Designing a minibinder for anti-sigma B factor RsbW

The target is anti-sigma B factor RsbW from unclassified Actinomycetota, possibly a single domain of it.

Target sequence: MDDYVKIDIPAKAEFVSLGRLALSGLLRSRGGYSEDALDDLKLALTEACSNSVRHAYDHDEGQVHLEFTVHSDRVTLLIRDEGGGFHEEDDDCPECRGFDGLHLAEGGMGMSIIRAVVDGFDLQKPNGGGTVLILTKHRDL

Starting binder: MSEELKNELIARLIEALDSPGEDEPSYLNETITPHLRIEVGPSKLDEEAKRFILELFRAAIRLAQ

A model of the two together, with the target as the first chain:
Amino acid sequence: MDDYVKIDIPAKAEFVSLGRLALSGLLRSRGGYSEDALDDLKLALTEACSNSVRHAYDHDEGQVHLEFTVHSDRVTLLIRDEGGGFHEEDDDCPECRGFDGLHLAEGGMGMSIIRAVVDGFDLQKPNGGGTVLILTKHRDL
Amino acid sequence: MSEELKNELIARLIEALDSPGEDEPSYLNETITPHLRIEVGPSKLDEEAKRFILELFRAAIRLAQ
Repeated sequence: MDDYVKIDIPAKAEFVSLGRLALSGLLRSRGGYSEDALDDLKLALTEACSNSVRHAYDHDEGQVHLEFTVHSDRVTLLIRDEGGGFHEEDDDCPECRGFDGLHLAEGGMGMSIIRAVVDGFDLQKPNGGGTVLILTKHRDL
Repeated sequence: MSEELKNELIARLIEALDSPGEDEPSYLNETITPHLRIEVGPSKLDEEAKRFILELFRAAIRLAQ
């Protein structure tokens, strides 16, 4: 039986810190991850949750669902929302393409940062809406 | 959340952490607000795991105010 933490939080920036606390506490209590690996995972979690907070909900309320599972050789982070998802026309906007560093860089830099610090990255768009991001980091101790 | 409710939740958590079954699955599943829920499924409740779980719930209760 693998150790896990599951958290449903309001889709609000102040609650992302709870996800980071849960992730670091879970991994420190089990061992197997260096401080650099923990920092990488906390950075990835923060960027992933920020994407859900900014892009998932047009309305007053929403949740982010977090699942952290410690396997024998790796940890998996699942980040899920039920929001509307990304808007495709924003990616095809000519002005957005002309500003490769500023507008798309914050959104694109978030995903690029995540990909740079994890070993596995899987982004899913379920038919019922929302986004599921699954991240993997191997043990390094 | 009232101070009495916070204290009751923490007391229940402390009691649950002190009485694990030897061969039974050990987990906690608490809804703190309608939008804030924590579930923990440790395979082993050593002192470090207990401390982590308490810190997590205290932080969640503080944020839920």

Every structure and binding outcome here is predicted by computation, not measured.

The template, meaning the best design so far, is initially the starting binder. Its R37 pairs backbones and forms a salt bridge with target D8, while F52, on its second helix, packs against target V5, A22, G25 and L26. Following R37K and F52I, how does predicted binding compare? It is worse. K37 keeps only the backbone bond, and I52 reaches only target G25. Isoleucine probably cannot span the ring's hydrophobic patch, though neither substitution is tested alone.

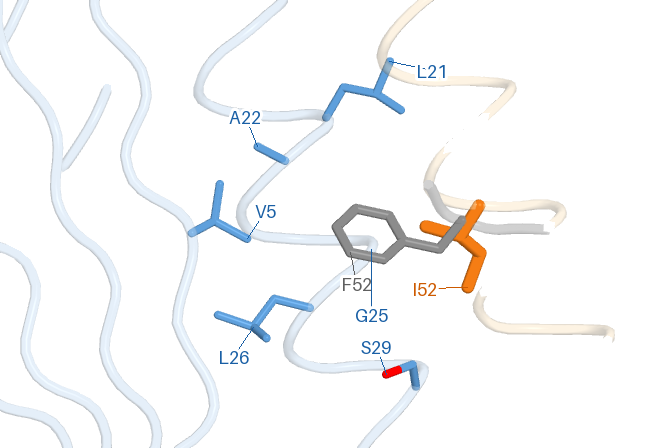
F52I near target V5, A22, G25 and L26, with the old side chain gray, the new one orange and target residues blue. Each close-up shows one of several predicted models, with close polar atoms joined by dashes; the text follows the consensus of the predictions, so the two can differ.

Binder S43, in a loop, hydrogen-bonds to target D3. Is S43K expected to increase affinity? No, little change is expected. K43 makes no lasting contact, but binder P42 now rests against target D3, perhaps compensating.

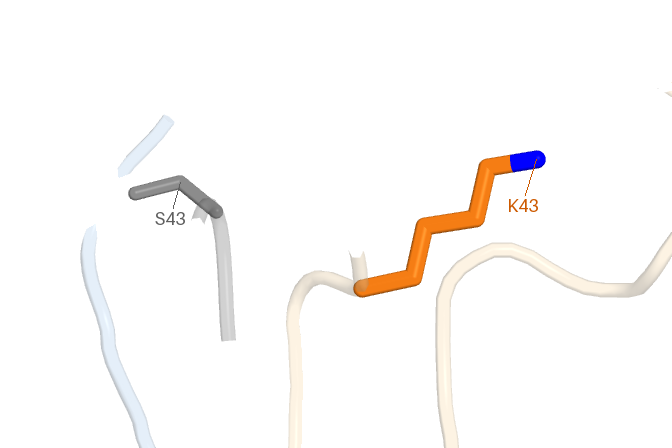
S43K, with the old binder overlaid on the new pose and no target residue close enough to draw.

On the binder's second strand, E39 hydrogen-bonds to target Y4 and packs against it and K6. Helical A59 grazes target L18 and L21. Do E39T and A59M weaken the binder? No, predicted binding is about unchanged. T39 retains only the backbone pairing with target K6, while the longer M59 reaches target S17, L18 and L21. A loss and a gain may cancel.

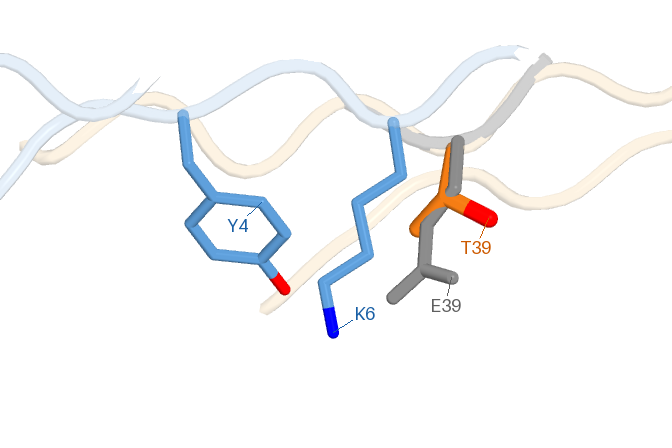
E39T beside target Y4 and K6.

Binder L36 lies against target I9, K44's backbone bonds to target R30, and E48 touches target S29. Do L36Q, K44L, E48D and F52M give better affinity than the template's? No, poorer affinity is predicted. Q36 shifts to target F15, L44 meets target D3, L26 and R30, and D48 stays on target S29. M52 keeps only target G25, so losing the ring is again a plausible cause.

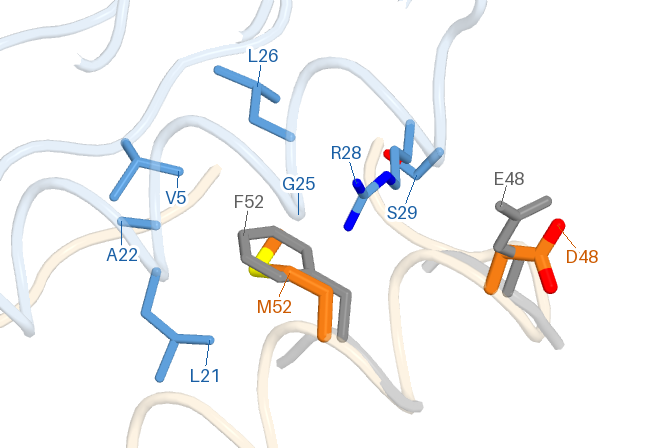
F52M and E48D near target V5, A22, G25, L26 and S29.

Binder V40 packs against target V5, next to E39's hydrogen bond with target Y4. Should E39L with V40I be considered a gain-of-binding variant? No, it is predicted to lose binding. Both new residues keep their packing partners, but leucine cannot make the side-chain hydrogen bond. Since the E39T design tolerates that loss, crowding by the larger I40 may also matter.

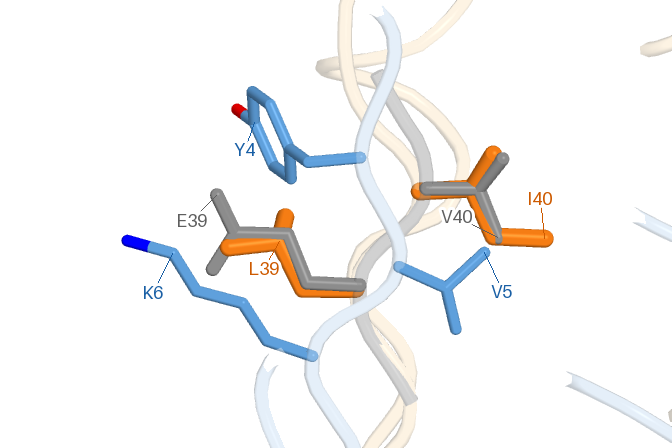
E39L and V40I beside target Y4, V5 and K6.

Binder L56, on the second helix, sits against target L18, L21 and A22. How does predicted binding compare after L56N? It is far worse, and the binder cannot be placed reliably. This lone substitution likely fails because it puts a polar amide against a surface that offers only hydrocarbon.

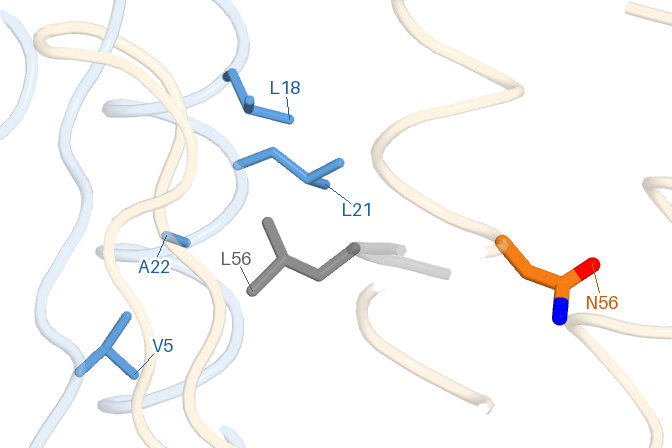
L56N, overlaid on the earlier pose, near target V5, L18, L21 and A22.

Binder L36 and L56 cover target I9 and the helical patch around target L21, respectively. Are L36R and L56M expected to raise affinity? No, a large decrease is expected, with no dependable binding arrangement. Arginine may bring charge into a nonpolar site, or flexible methionine may fit less snugly than leucine.

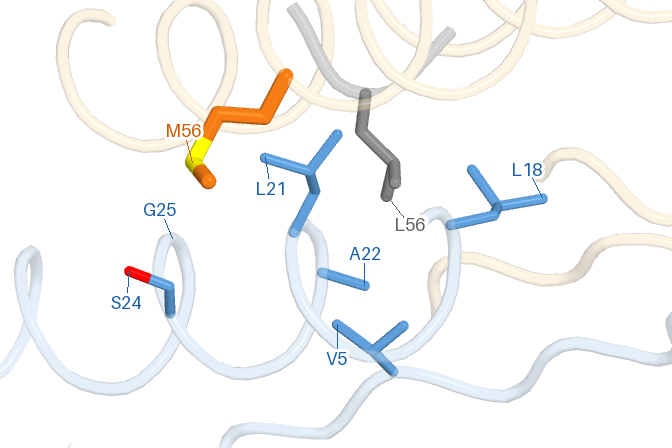
L56M near target V5, L18, L21 and A22.

Binder G41 pairs backbones with target Y4, L63 packs against target F15 and L18, and K44 and F52 have their original contacts. Do G41E, K44F, F52N and L63F weaken the binder? Yes, predicted binding is much weaker. E41 adds a hydrogen bond to target Y4, N52 bonds to target G25 and S29, and F63 adds target E14. However, F44 only brushes target D3, and binder L56 loses target L18. New polar bonds apparently cannot replace the hydrophobic packing.

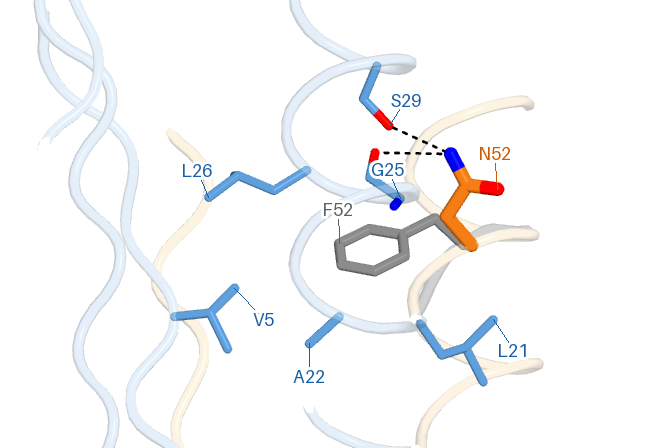
F52N near target V5, A22, G25, L26 and S29.

Binder Y27 skims target Y4, A60 touches target L18, and R37 and E39 grip target D8, Y4 and K6. Do Y27H, R37Q, E39Y and A60S improve affinity? No, far poorer affinity is predicted. H27 has no stable contact, Q37 loses the salt bridge, Y39 loses target Y4, and polar S60 lies against target L18. Binder F52 also slips off target V5 and A22, suggesting a shifted helix, though no single cause is isolated.

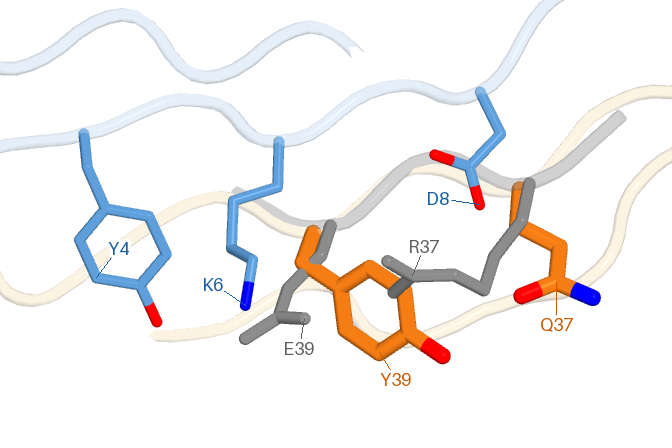
E39Y and R37Q beside target Y4, K6 and D8.

Binder L36 and V40 rest on target I9 and V5, E48 meets target S29, and A49 lies near target S29 and R30. Do L36K, V40S, E48K and A49G make a gain-of-binding variant? No, predicted binding falls sharply, and no trustworthy complex emerges. The strand loses hydrophobic side chains and glycine may loosen the helix; either could contribute.

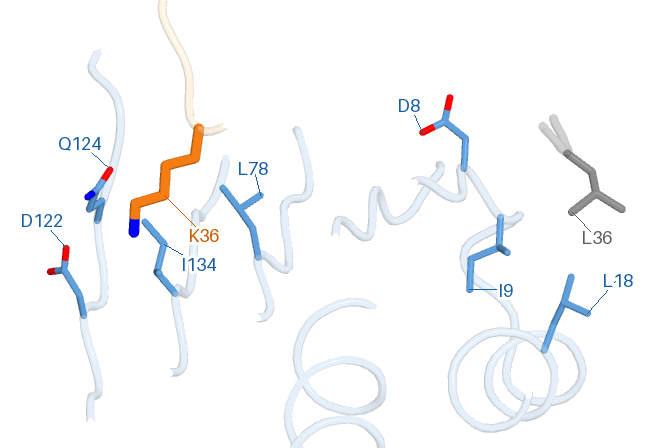
L36K, overlaid on the earlier pose, near target D8, I9 and L18.

On the binder's second strand, I38 only grazes target K6 and I7, and P42 grazes target D3. How does predicted binding compare following I38V and P42V? It is better, and this design becomes the template. V38 remains marginal, but V42 packs against target D3, while binder Y27 gains target Y4 and L56 gains target V5. Valine suits strands better than proline does, which may help the binder settle.

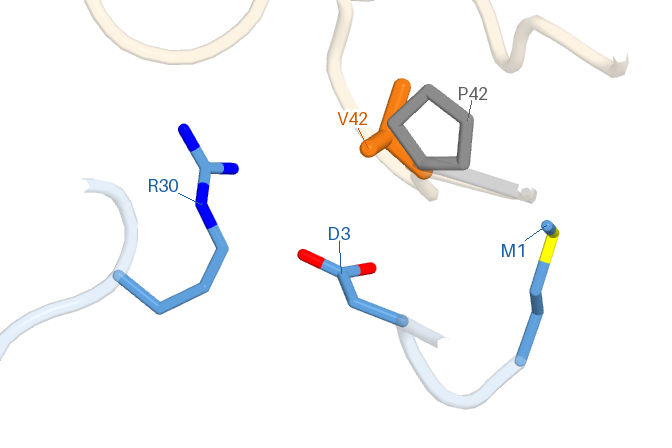
P42V near target M1, D3 and R30.

Binder S26, on the first strand, has no persistent target contact. Is S26L expected to increase affinity? Yes, an increase is expected, and the template takes on L26. The leucine also stays clear of the target, so contacts do not explain the gain.

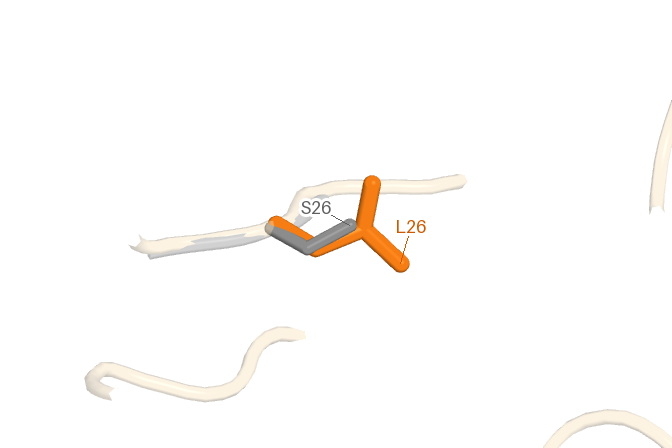
S26L, with no target residue close enough to draw.

Binder Y27 now packs against target Y4, and S43 touches target M1 and hydrogen-bonds to D3. Do Y27V and S43K weaken the binder? No, predicted binding is essentially unchanged, so the template stays. V27 has only slight contact, and binder V42 loses target D3. K43 stretches along target M1, D2 and D3, an acidic stretch where lysine may make up the difference.

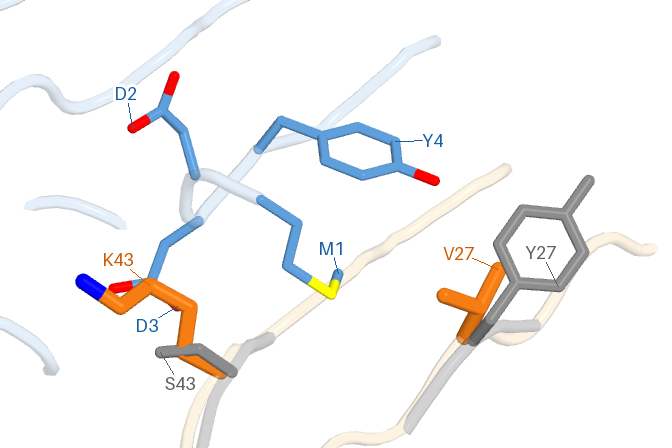
S43K and Y27V near target M1, D2, D3 and Y4.

Binder L13, on the first helix, makes no regular target contact, while loop residue H35 touches target P10 and bonds through its backbone to Q63. Do L13V and H35G, together with Y27V and S43K, improve affinity? Yes, better affinity is predicted, and all four enter the template. V13 remains away from the target, and G35 keeps only the backbone bond. Because Y27V with S43K was neutral, the gain probably involves L13V or H35G. Glycine might relax the loop, but the contacts give no explanation.

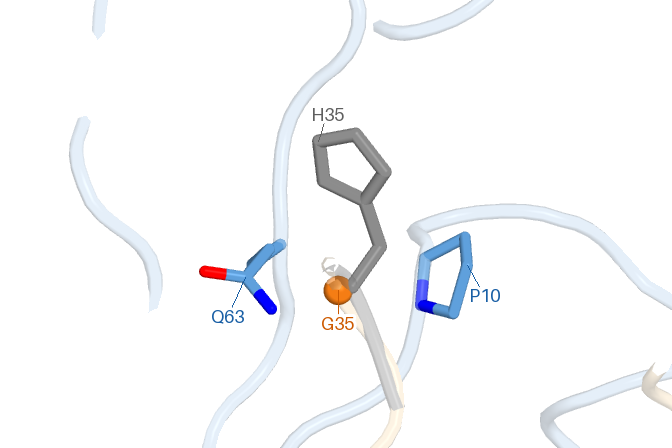
H35G near target P10 and Q63.

Binder R37 still forms its salt bridge with target D8. Should R37Q be considered a gain-of-binding variant? No, it is predicted to be neutral and is not kept. Q37 preserves the backbone pairing and packing, and binder K44 regains its bond to target R30. The salt bridge seems dispensable here.

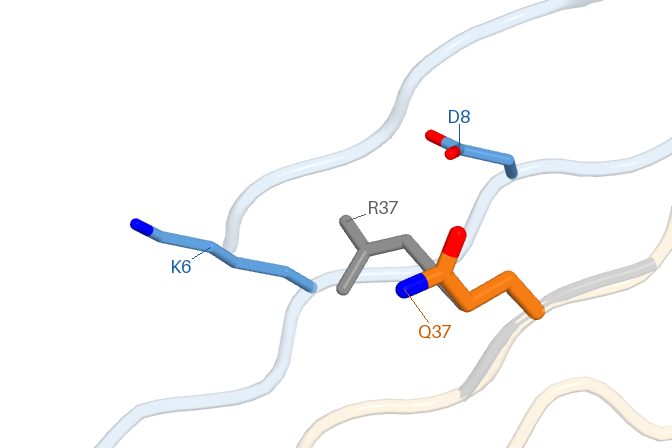
R37Q beside target K6 and D8.

Binder L36 now touches target I9 and F15, and L63 covers target F15 and L18. Following L36H and L63M, how does predicted binding compare? It is comparable, and the template stands. H36 trades target I9 for L18, while M63 keeps the same partners. Both likely supply enough surface for this nonpolar patch.

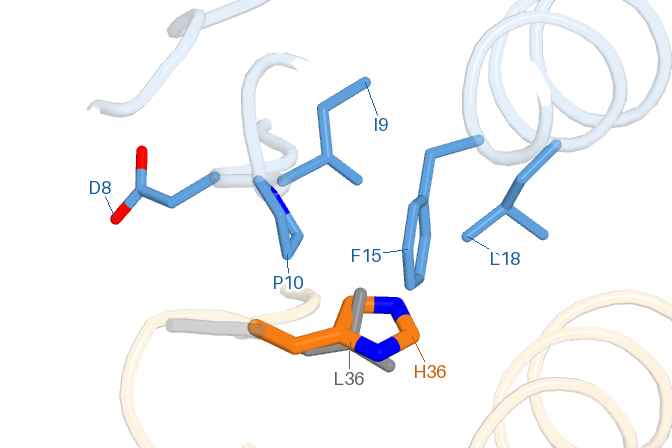
L36H near target I9, F15 and L18.

The best design carries L13V, S26L, Y27V, H35G, I38V, P42V and S43K. It is predicted to bind far better than the starting binder, with a confidently modelled interface.

Final binder: MSEELKNELIARVIEALDSPGEDEPLVLNETITPGLRVEVGVKKLDEEAKRFILELFRAAIRLAQ

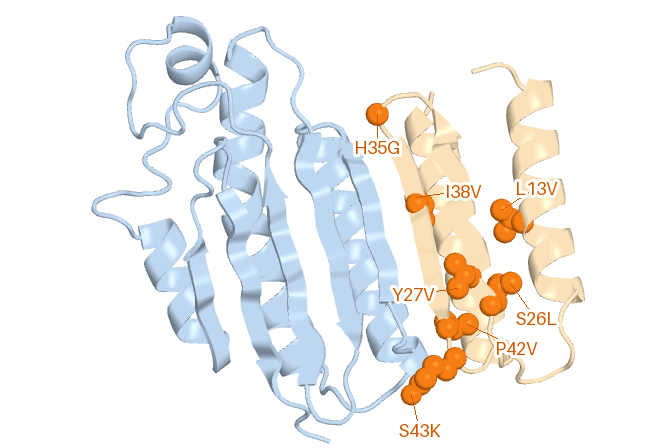
The final complex, with the target pale blue, the binder pale orange and side chains that differ from the start as orange spheres.

The predictions favor a binder strand that pairs through positions 37, 39 and 41 with target D8, K6 and Y4, beside a helix covering the target's hydrophobic face. That helix appears to want aromatic F52 over target V5, A22, G25 and L26, leucine at 56 against target L18, L21 and A22, small A60, and leucine or methionine at 63 near target F15. On the strand, they favor an uncharged packing residue at 36, valine at 40, and the V38 and V42 pair. Glutamate suits 39, while 37 need not be charged. Binder L26 helps without touching the target. The clearest thing to avoid is polar asparagine at 56. Replacing F52 or putting a positive charge at 36 also looks unfavorable, though these were only tried alongside other substitutions.